# Reading a Helical Chaperone Surface: A Minibinder Case Study

The target is a molecular chaperone from unclassified Lachnospiraceae, and the binder is a minibinder.

Target sequence: MEDIRTQQIEAVEVLKDYNERLVRSMKNIIPELEGDRKKDTDKFLDEIIKGINWEIGILNGTMELINEGEERVKKEEINGSILKLSKALEGKQDHEIATSLKETLPVFENFGKVAEEVLKLVK

Starting binder: MAKKKKKDYLELNLKGKTFETEEEAIEFFKAFNEHLGDGISEKEIKRSVRARFEVVKQLKENQ

A model of the two together, with the target as the first chain:
Amino acid sequence: MEDIRTQQIEAVEVLKDYNERLVRSMKNIIPELEGDRKKDTDKFLDEIIKGINWEIGILNGTMELINEGEERVKKEEINGSILKLSKALEGKQDHEIATSLKETLPVFENFGKVAEEVLKLVK
Amino acid sequence: MAKKKKKDYLELNLKGKTFETEEEAIEFFKAFNEHLGDGISEKEIKRSVRARFEVVKQLKENQ
Repeated sequence: MEDIRTQQIEAVEVLKDYNERLVRSMKNIIPELEGDRKKDTDKFLDEIIKGINWEIGILNGTMELINEGEERVKKEEINGSILKLSKALEGKQDHEIATSLKETLPVFENFGKVAEEVLKLVK
Repeated sequence: MAKKKKKDYLELNLKGKTFETEEEAIEFFKAFNEHLGDGISEKEIKRSVRARFEVVKQLKENQ
């Protein structure tokens, strides 16, 4: 059985890899929501929403490691961004959702950078 | 004032869109990776899912 720190390191590896795909998916769906809708845009959006929640779970499970030594992730900024996105999704207007995703992107791009930085420090 | 012992994690997520079991998550990742055109093996998906569930389990046990 692995110790807690080893499990967190492995989860940060998962975070780094998945985050690149999640960010790419957000970038891909934005023009679809801005007018270039495809037959599967709704399904794609649903997948992105589930992916965001998945990544939040990883962040919660690894926050202690990620912020070890210095605060790399500020939960208040993330909660604020997620709340805005949640409100846009409830409004169900494509352009509002796209705008919120554009604002969400840099927050999630930062998670990839943080994961990479943490892995360099602990490996 | 309030006690913020071990409850100071991200508690917001997008409502109703989460997974309770490893099997649900594995099926999600198969579909998501297919949508992106990424050829990630089922073995790699299972490993990643397990790693994530383990850190969530540890989080609950340390609260």

Every outcome below is derived from the interfaces of predicted structures; neither the structures nor the binding has been measured.

## The N-terminal loop and the two helices

Trial 1 applies K17→Y/V55→I to the starting design, and predicted binding is unchanged. In the binder's loop, K17 forms a salt bridge with target D46 and lies against I49 and K50. Y17 gives up the salt bridge but still touches all three residues, and its backbone H-bond to target N53 survives. In helix 2, I55 keeps V55's contacts with target Q7, Q8, A11 and G61 and loses T62. The tyrosine's broad contact may make up for the missing charge pair. The starting design remains the baseline.

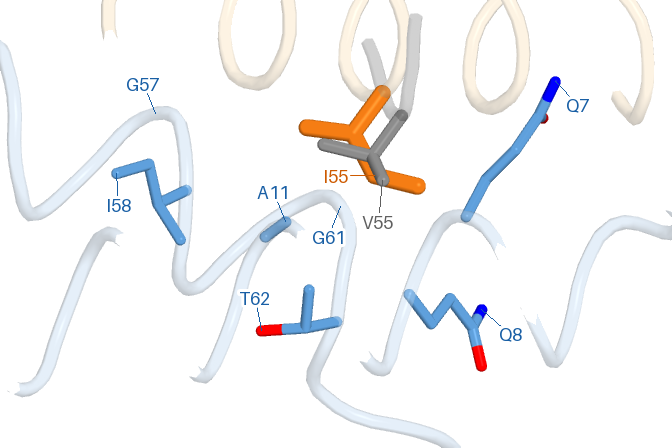
V55→I beside target residues Q7, Q8, A11, G57, I58, G61 and T62, with the old side chain in gray, the new one in orange and the target in blue. Throughout, dashed lines are the polar contacts of just the one model drawn; the text goes by what most predictions agree on, which may be fewer bonds.

Trial 2 tests F28→Y/H35→R, both in helix 1, and the design ranks better. F28 lies against target E47, K50 and G51. Y28 keeps the first two contacts and adds H-bonds from its side chain to target Y18 and to the backbone of E47. H35 has an H-bond to target E47; R35 exchanges it for salt bridges with E32 and D40. Both changes add polar pairing, which probably suits this partly acidic surface, but the trial cannot say which matters more. Some loop contacts are lost, including the salt bridge between binder D8 and target K75. Both mutations enter the baseline.

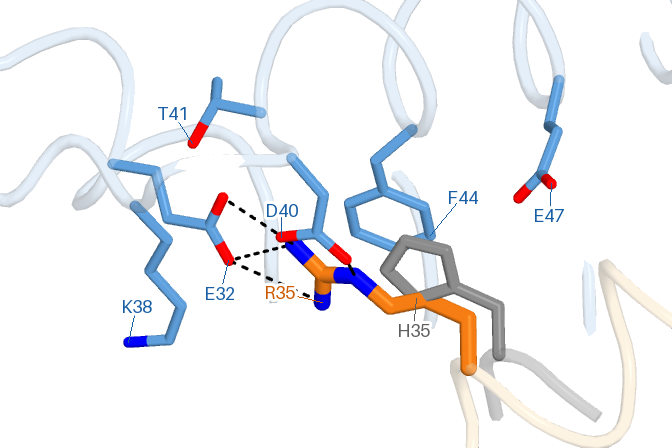
H35→R near target residues E32, K38, D40, T41, F44 and E47.

Trial 3 moves to helix 2 with R52→Q/L59→F, and the predicted effect is positive. R52 uses its side chain to H-bond the backbone of target N53 and W54. Q52 keeps only the bond to W54, along with contacts to W54 and I58. At the far end of the helix, L59 touches target N60, while F59 covers both N60 and G61. The larger aromatic ring may account for part of the gain, though the two mutations are not separated. Both are carried forward.

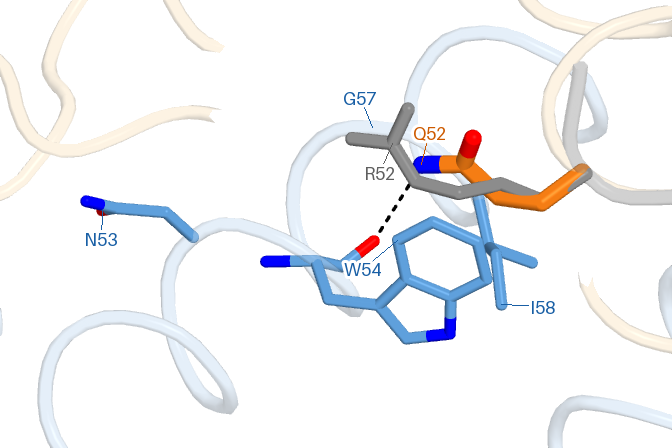
R52→Q near target residues N53, W54, G57 and I58.

Trial 4 combines L12→H in the loop with E54→R in helix 2, and the pair is favored by the calculation. H12 keeps L12's contact with target N79. The larger change is at position 54, where the glutamate only grazes target Q7 and the arginine forms salt bridges with target E2 and E10. Reversing the charge beside two acidic residues is a likely reason for the gain, although H12 came in at the same time. The neighboring E11 also gains a backbone H-bond to target N79. Both mutations join the baseline.

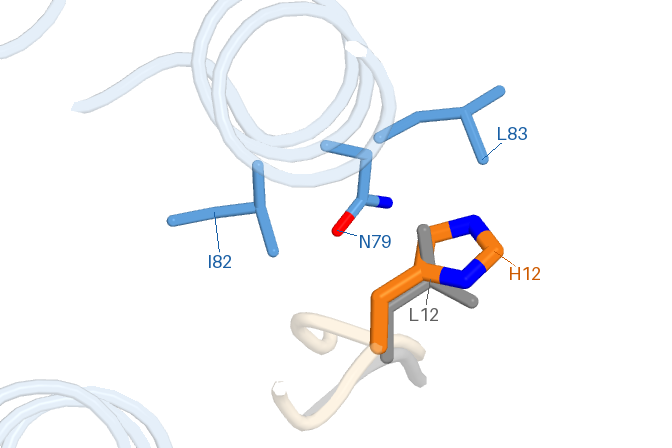
L12→H near target residues N79, I82 and L83.

## The helix faces around Y18 and W54

Trial 5 makes Y28→F/Q52→N, and the design ranks worse. F28 still lies against target E47, K50 and G51 but has no hydroxyl, so the H-bonds to Y18 and to the backbone of E47 and G51 disappear. N52 touches target V14, W54 and I58 but loses the H-bond to the backbone of W54. Lost polar pairing at both positions fits the result, and the trial does not divide the cost between them. A new salt bridge between binder D38 and target R21 does not make up for it. The baseline keeps Y28 and Q52.

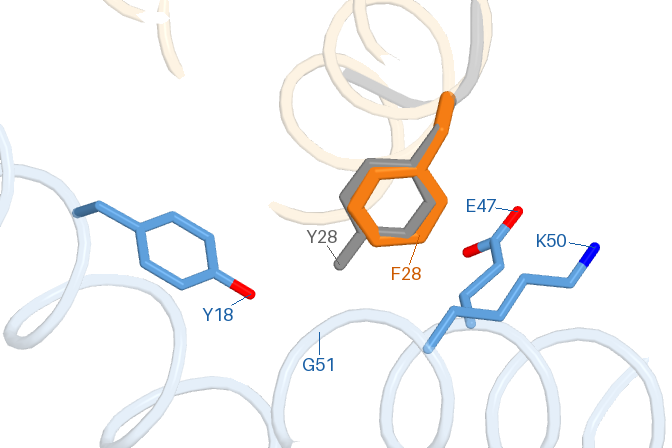
Y28→F near target residues Y18, E47, K50 and G51.

Trial 6 makes a single mutation, K7→Q, near the start of the loop, and predicted binding is unchanged. K7 reaches the target through a backbone H-bond to K75, and Q7 has no lasting contact at all. Elsewhere, binder K17 gains contact with target D46 while N13 loses N53. The lysine's one bond at the edge of the interface seems to carry little weight. The mutation is not kept.

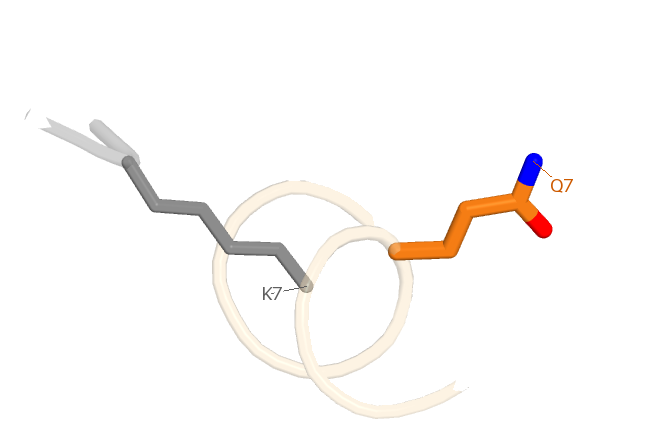
K7→Q, with the old binder laid onto the new pose and no target residue close enough to be drawn.

Trial 7 is another single mutation, F29→L in helix 1, and it is predicted to strengthen binding. The phenylalanine touches target Y18 and W54, and so does the leucine, so the direct contacts do not explain the gain. Nearby, binder F32 picks up target L22 and N33 gains an H-bond to R21. One possibility is that the smaller side chain lets the helix settle more comfortably. L29 becomes part of the baseline.

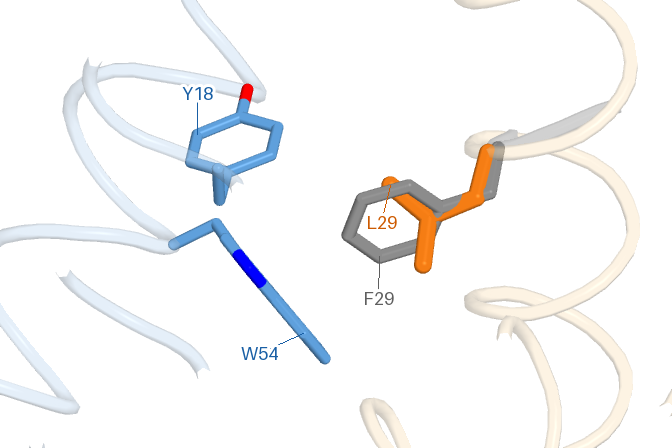
F29→L between target residues Y18 and W54.

Trial 8 makes V56→R/F59→A in helix 2, and the design ranks far worse. R56 still touches target G57, as V56 does. A59 is left with only slight contact to N60 and G61, where F59 covers both. The disturbance spreads to the loop: binder L10 loses target L59 and K75 and its backbone H-bond to N60. Shrinking a large aromatic side chain to a methyl group is a plausible cause, but the arginine may share the blame. Neither mutation is kept.

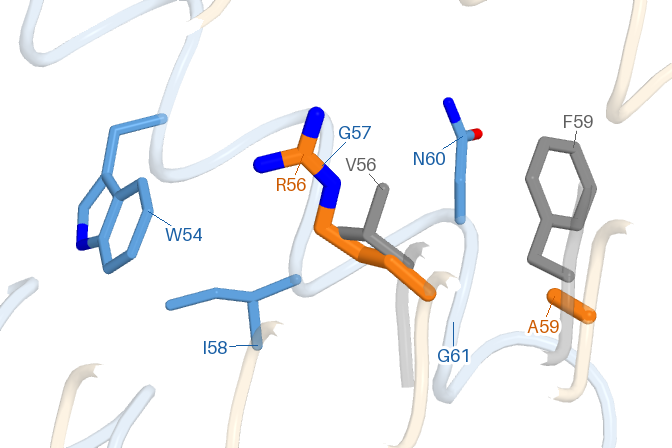
F59→A and V56→R near target residues W54, G57, I58, N60 and G61.

## The interface edges and the N79 contact

Trial 9 tries K4→R/Q58→R, and predicted binding is unchanged. Position 4, in the loop, has no lasting target contact with either side chain. Position 58, in helix 2, touches target I4 with either glutamine or arginine. The added positive charge finds no acidic partner, which may be why nothing is gained. The baseline stays the same.

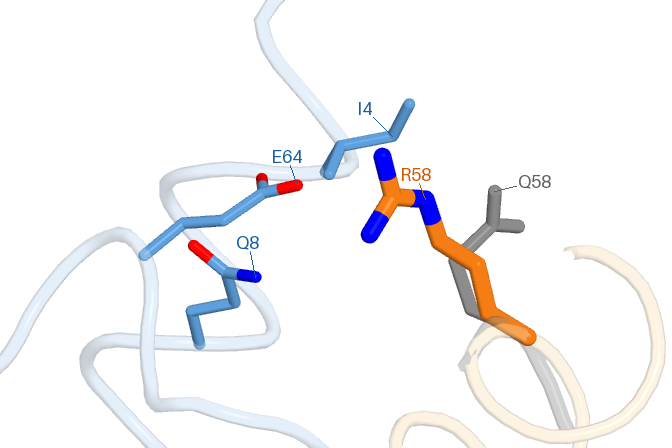
Q58→R near target residues I4, Q8 and E64.

Trial 10 tests A31→S alone in helix 1, and the design ranks about level with the baseline. A31 sits close to target E47 with little contact, and S31 forms an H-bond to it. Meanwhile, binder K17 loses its contact with target I49. One small polar contact is apparently not enough to move the prediction. Alanine stays in the baseline.

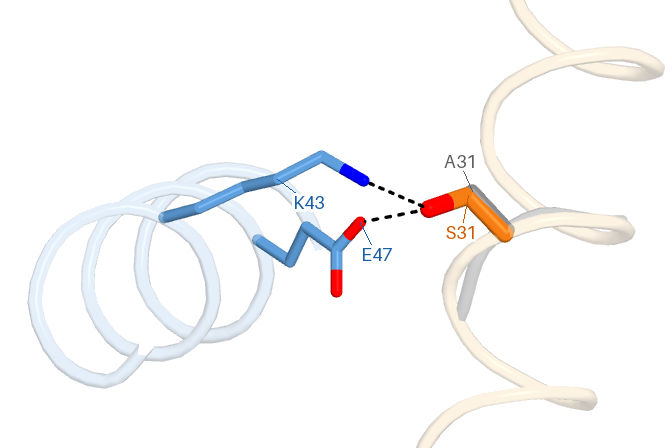
A31→S near target residues K43 and E47.

Trial 11 changes two neighboring loop residues, E11→K/H12→S, with no predicted change in binding. K11 keeps the H-bond to target N79, as expected for a bond made by the backbone. S12 gives up H12's contacts with target N79 and I82, and gains an H-bond to N53 and contact with I56. Binder L14 loses target L89. The contacts gained and lost may roughly cancel. The baseline is unaltered.

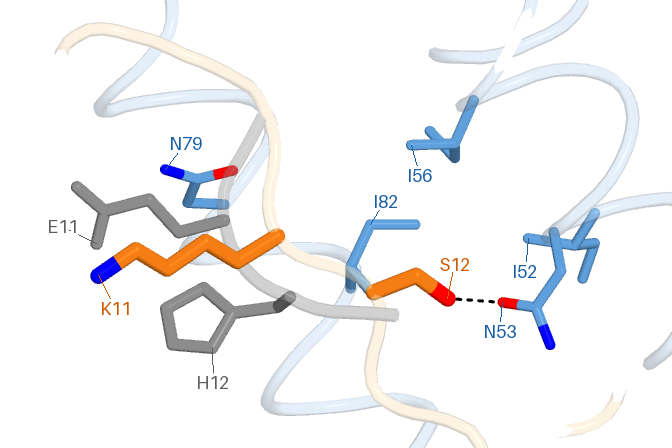
H12→S and E11→K near target residues I52, N53, I56, N79 and I82.

Trial 12 pairs E11→K with A31→S, and again the calculation finds no real difference. K11 holds the backbone H-bond to target N79, and S31 forms its H-bond to target E47. Binder I40 loses contact with target R21. Position 11 seems to matter through its backbone more than through the charge of its side chain, at least for lysine. Neither mutation is carried forward.

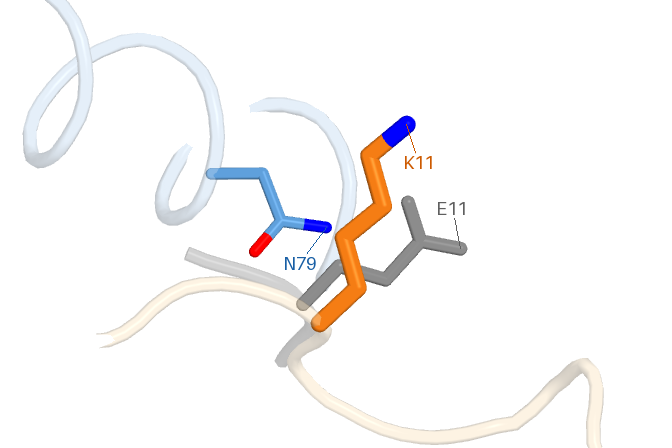
E11→K near target residue N79.

Trial 13 places two aromatic residues, K7→W/Q52→Y, and predicted binding is unchanged. W7 exchanges the backbone H-bond to target K75 for contact with E64. Y52 loses the H-bond to the backbone of target W54 but still lies against W54 and I58. Binder L10 also loses its backbone H-bond to target N60, while H12 and A25 lose contacts with N79 and W54. The added aromatic surface may offset these losses. The baseline keeps K7 and Q52.

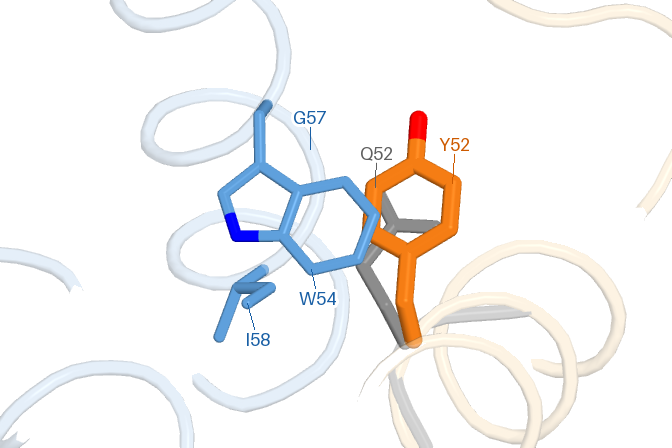
Q52→Y near target residues W54, G57 and I58.

## The helix core and the loop's outer contacts

Trial 14 makes F32→Y in helix 1 and A51→Y in helix 2, and predicted binding is sharply reduced. F32 lies against target Y18, R21, L22 and S25; Y32 loses Y18 and L22 and touches R24 instead. A51 sits snugly on target E10, whereas the much larger Y51 makes only loose contact with E10, E13 and V14. Added bulk at position 51 is a likely source of trouble, but the trial does not separate it from the change at 32. Both mutations are dropped.

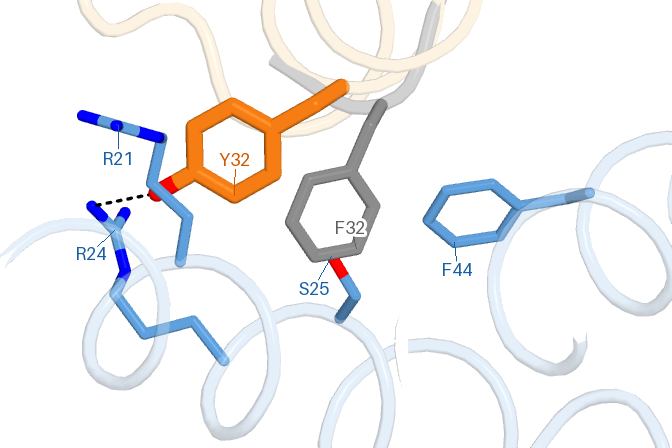
F32→Y near target residues R21, R24, S25 and F44, with the old binder laid onto the new pose.

Trial 15 combines Y9→K in the loop with Q58→F in helix 2, and the design ranks far worse. Y9 lies against target N60, while K9 has only slight contact with N60 and K75. F58 keeps target I4 and adds Q7, yet binder F53 loses its contact with target W54. Placing a lysine near the target's own lysine is unfavorable in charge and may contribute, though F58 could be equally responsible. The baseline keeps Y9 and Q58.

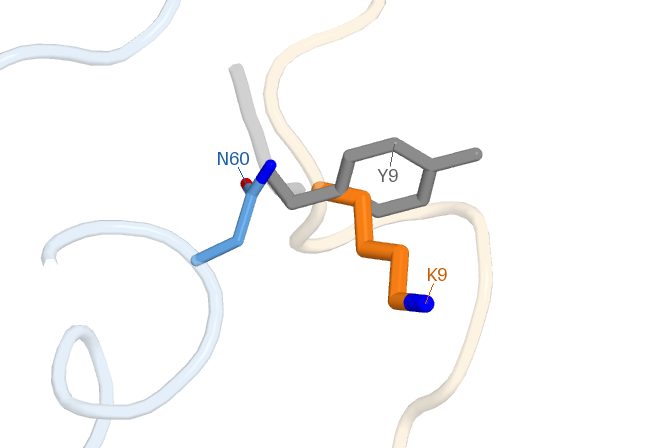
Y9→K near target residue N60.

Trial 16 makes L14→H/R35→H, and predicted binding is unchanged. L14 is a loop residue set among target I49, I52, I82, L85, S86 and L89. H14 keeps only S86, and its backbone H-bond moves from N53 to S86. H35 loses the salt bridges to target E32 and D40 but regains an H-bond to E47. Losing this much greasy contact would normally be expected to cost something, and the contacts do not explain why it doesn't. The baseline stands.

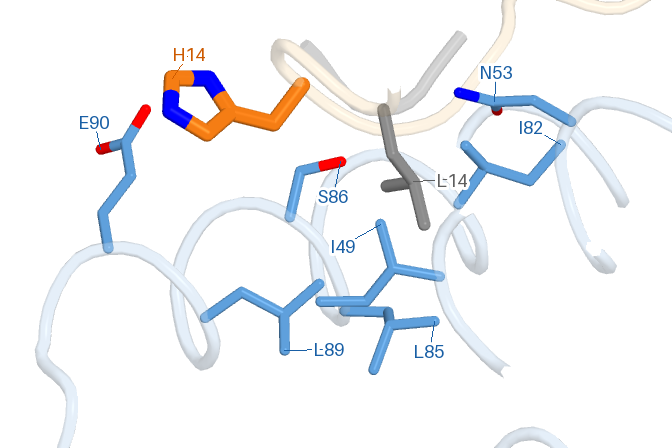
L14→H near target residues I49, N53, I82, L85, S86, L89 and E90.

Trial 17 tests E11→R in the loop with L36→V in helix 1, and the pair is disfavored by the calculation. R11 loses the backbone H-bond to target N79 that K11 retains. V36 still touches target R21 and S25, and gains F44 and a backbone H-bond to R24. Binder D38 also gains a salt bridge with target R21. The lost bond at position 11 is one candidate for the decline, and the smaller side chain at 36 is another. Neither mutation is kept.

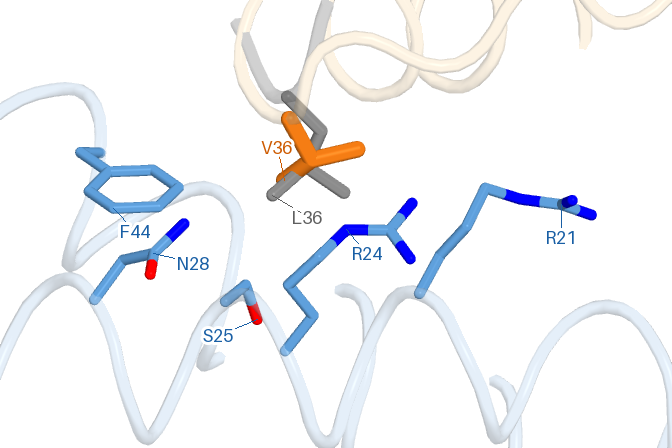
L36→V near target residues R21, R24, S25, N28 and F44.

Trial 18 makes Y9→N/R47→D, and the design ranks about the same. N9 has only slight contact with target N60, K75 and N79. In helix 2, R47 forms salt bridges with target E10 and E13, and D47, now carrying the same charge as those residues, makes no lasting contact. Binder D8 gains a salt bridge with target K75, which may offset part of the loss. The baseline is unchanged.

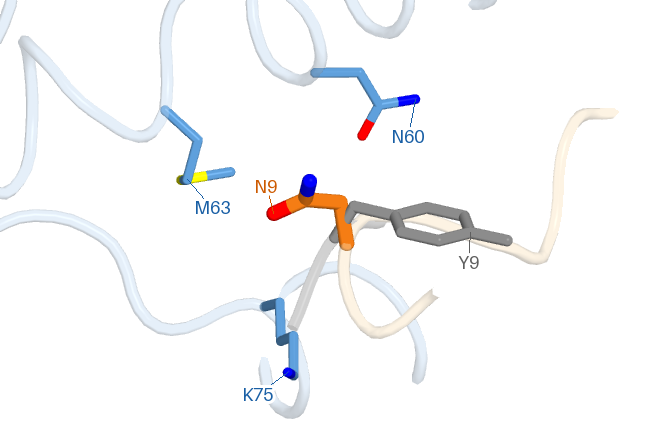
Y9→N near target residues N60, M63 and K75.

Trial 19 pairs K15→L in the loop with A31→S in helix 1, and the design ranks better. K15 has no lasting target contact, while L15 lies against target L89 and E90. S31 forms its H-bond to target E47. Binder H12 shifts from target N79 and I82 to I56 and an H-bond with N60, and Y9 gains a backbone H-bond to N79. Since A31→S alone leaves the prediction unchanged, the gain probably depends on L15, whose greasy side chain suits L89. K15→L is not tested alone, however. Both mutations enter the baseline.

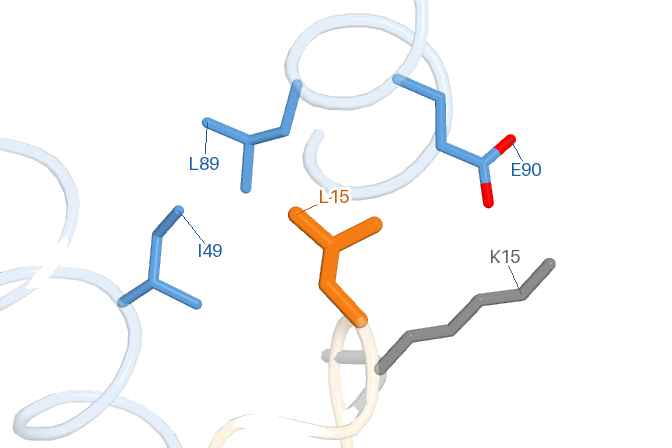
K15→L near target residues I49, L89 and E90.

## The assembled interface

The best design overall is the one from trial 19. It carries L12→H, K15→L, F28→Y, F29→L, A31→S, H35→R, R52→Q, E54→R and L59→F, and it is predicted to bind far better than the starting design.

Final binder: MAKKKKKDYLEHNLLGKTFETEEEAIEYLKSFNERLGDGISEKEIKRSVRAQFRVVKQFKENQ

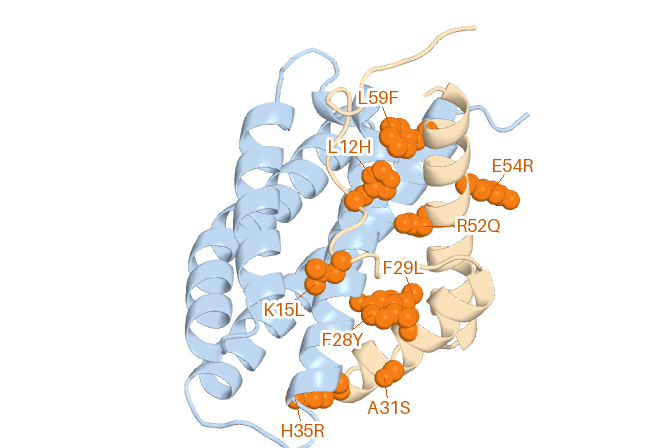
The whole final complex, with the target in pale blue, the binder in pale orange and the side chains that differ from the start shown as orange spheres.

## What this target wants from a binder

The predictions favor a binder that matches greasy and aromatic side chains to the target's hydrophobic patches and places positive charge beside its acidic residues.

In helix 1, leucine at position 29, against target Y18 and W54, has the clearest support because it was tested alone. Tyrosine at 28 is favored over phenylalanine, with its H-bonds as the likely reason, though both comparisons included a second mutation. Phenylalanine at 32 is best left in place. Serine at 31 is harmless but adds nothing detectable by itself.

In helix 2, a large aromatic residue at 59 suits target N60 and G61, and alanine there coincides with a severe predicted loss. Position 51 is best kept small. Glutamine at 52 serves well; tyrosine is tolerated, and asparagine appears only in a weaker pair. Arginine at 54 suits target E2 and E10. Charge matching is not a guarantee, though: R47 and R35 can each be replaced, alongside another mutation, without a predicted loss.

In the loop, leucine at 15 probably helps by reaching target L89. Tyrosine at 9 can become asparagine, but lysine near target K75 is best avoided. At 11, the backbone H-bond to target N79 seems worth protecting: lysine keeps it, while arginine loses it in a weaker design. Positions 4 and 7 tolerate the changes tried and are poor places to look for gains.

Many of these lessons come from paired mutations, so testing each one singly, and then measuring binding, would be the natural next step.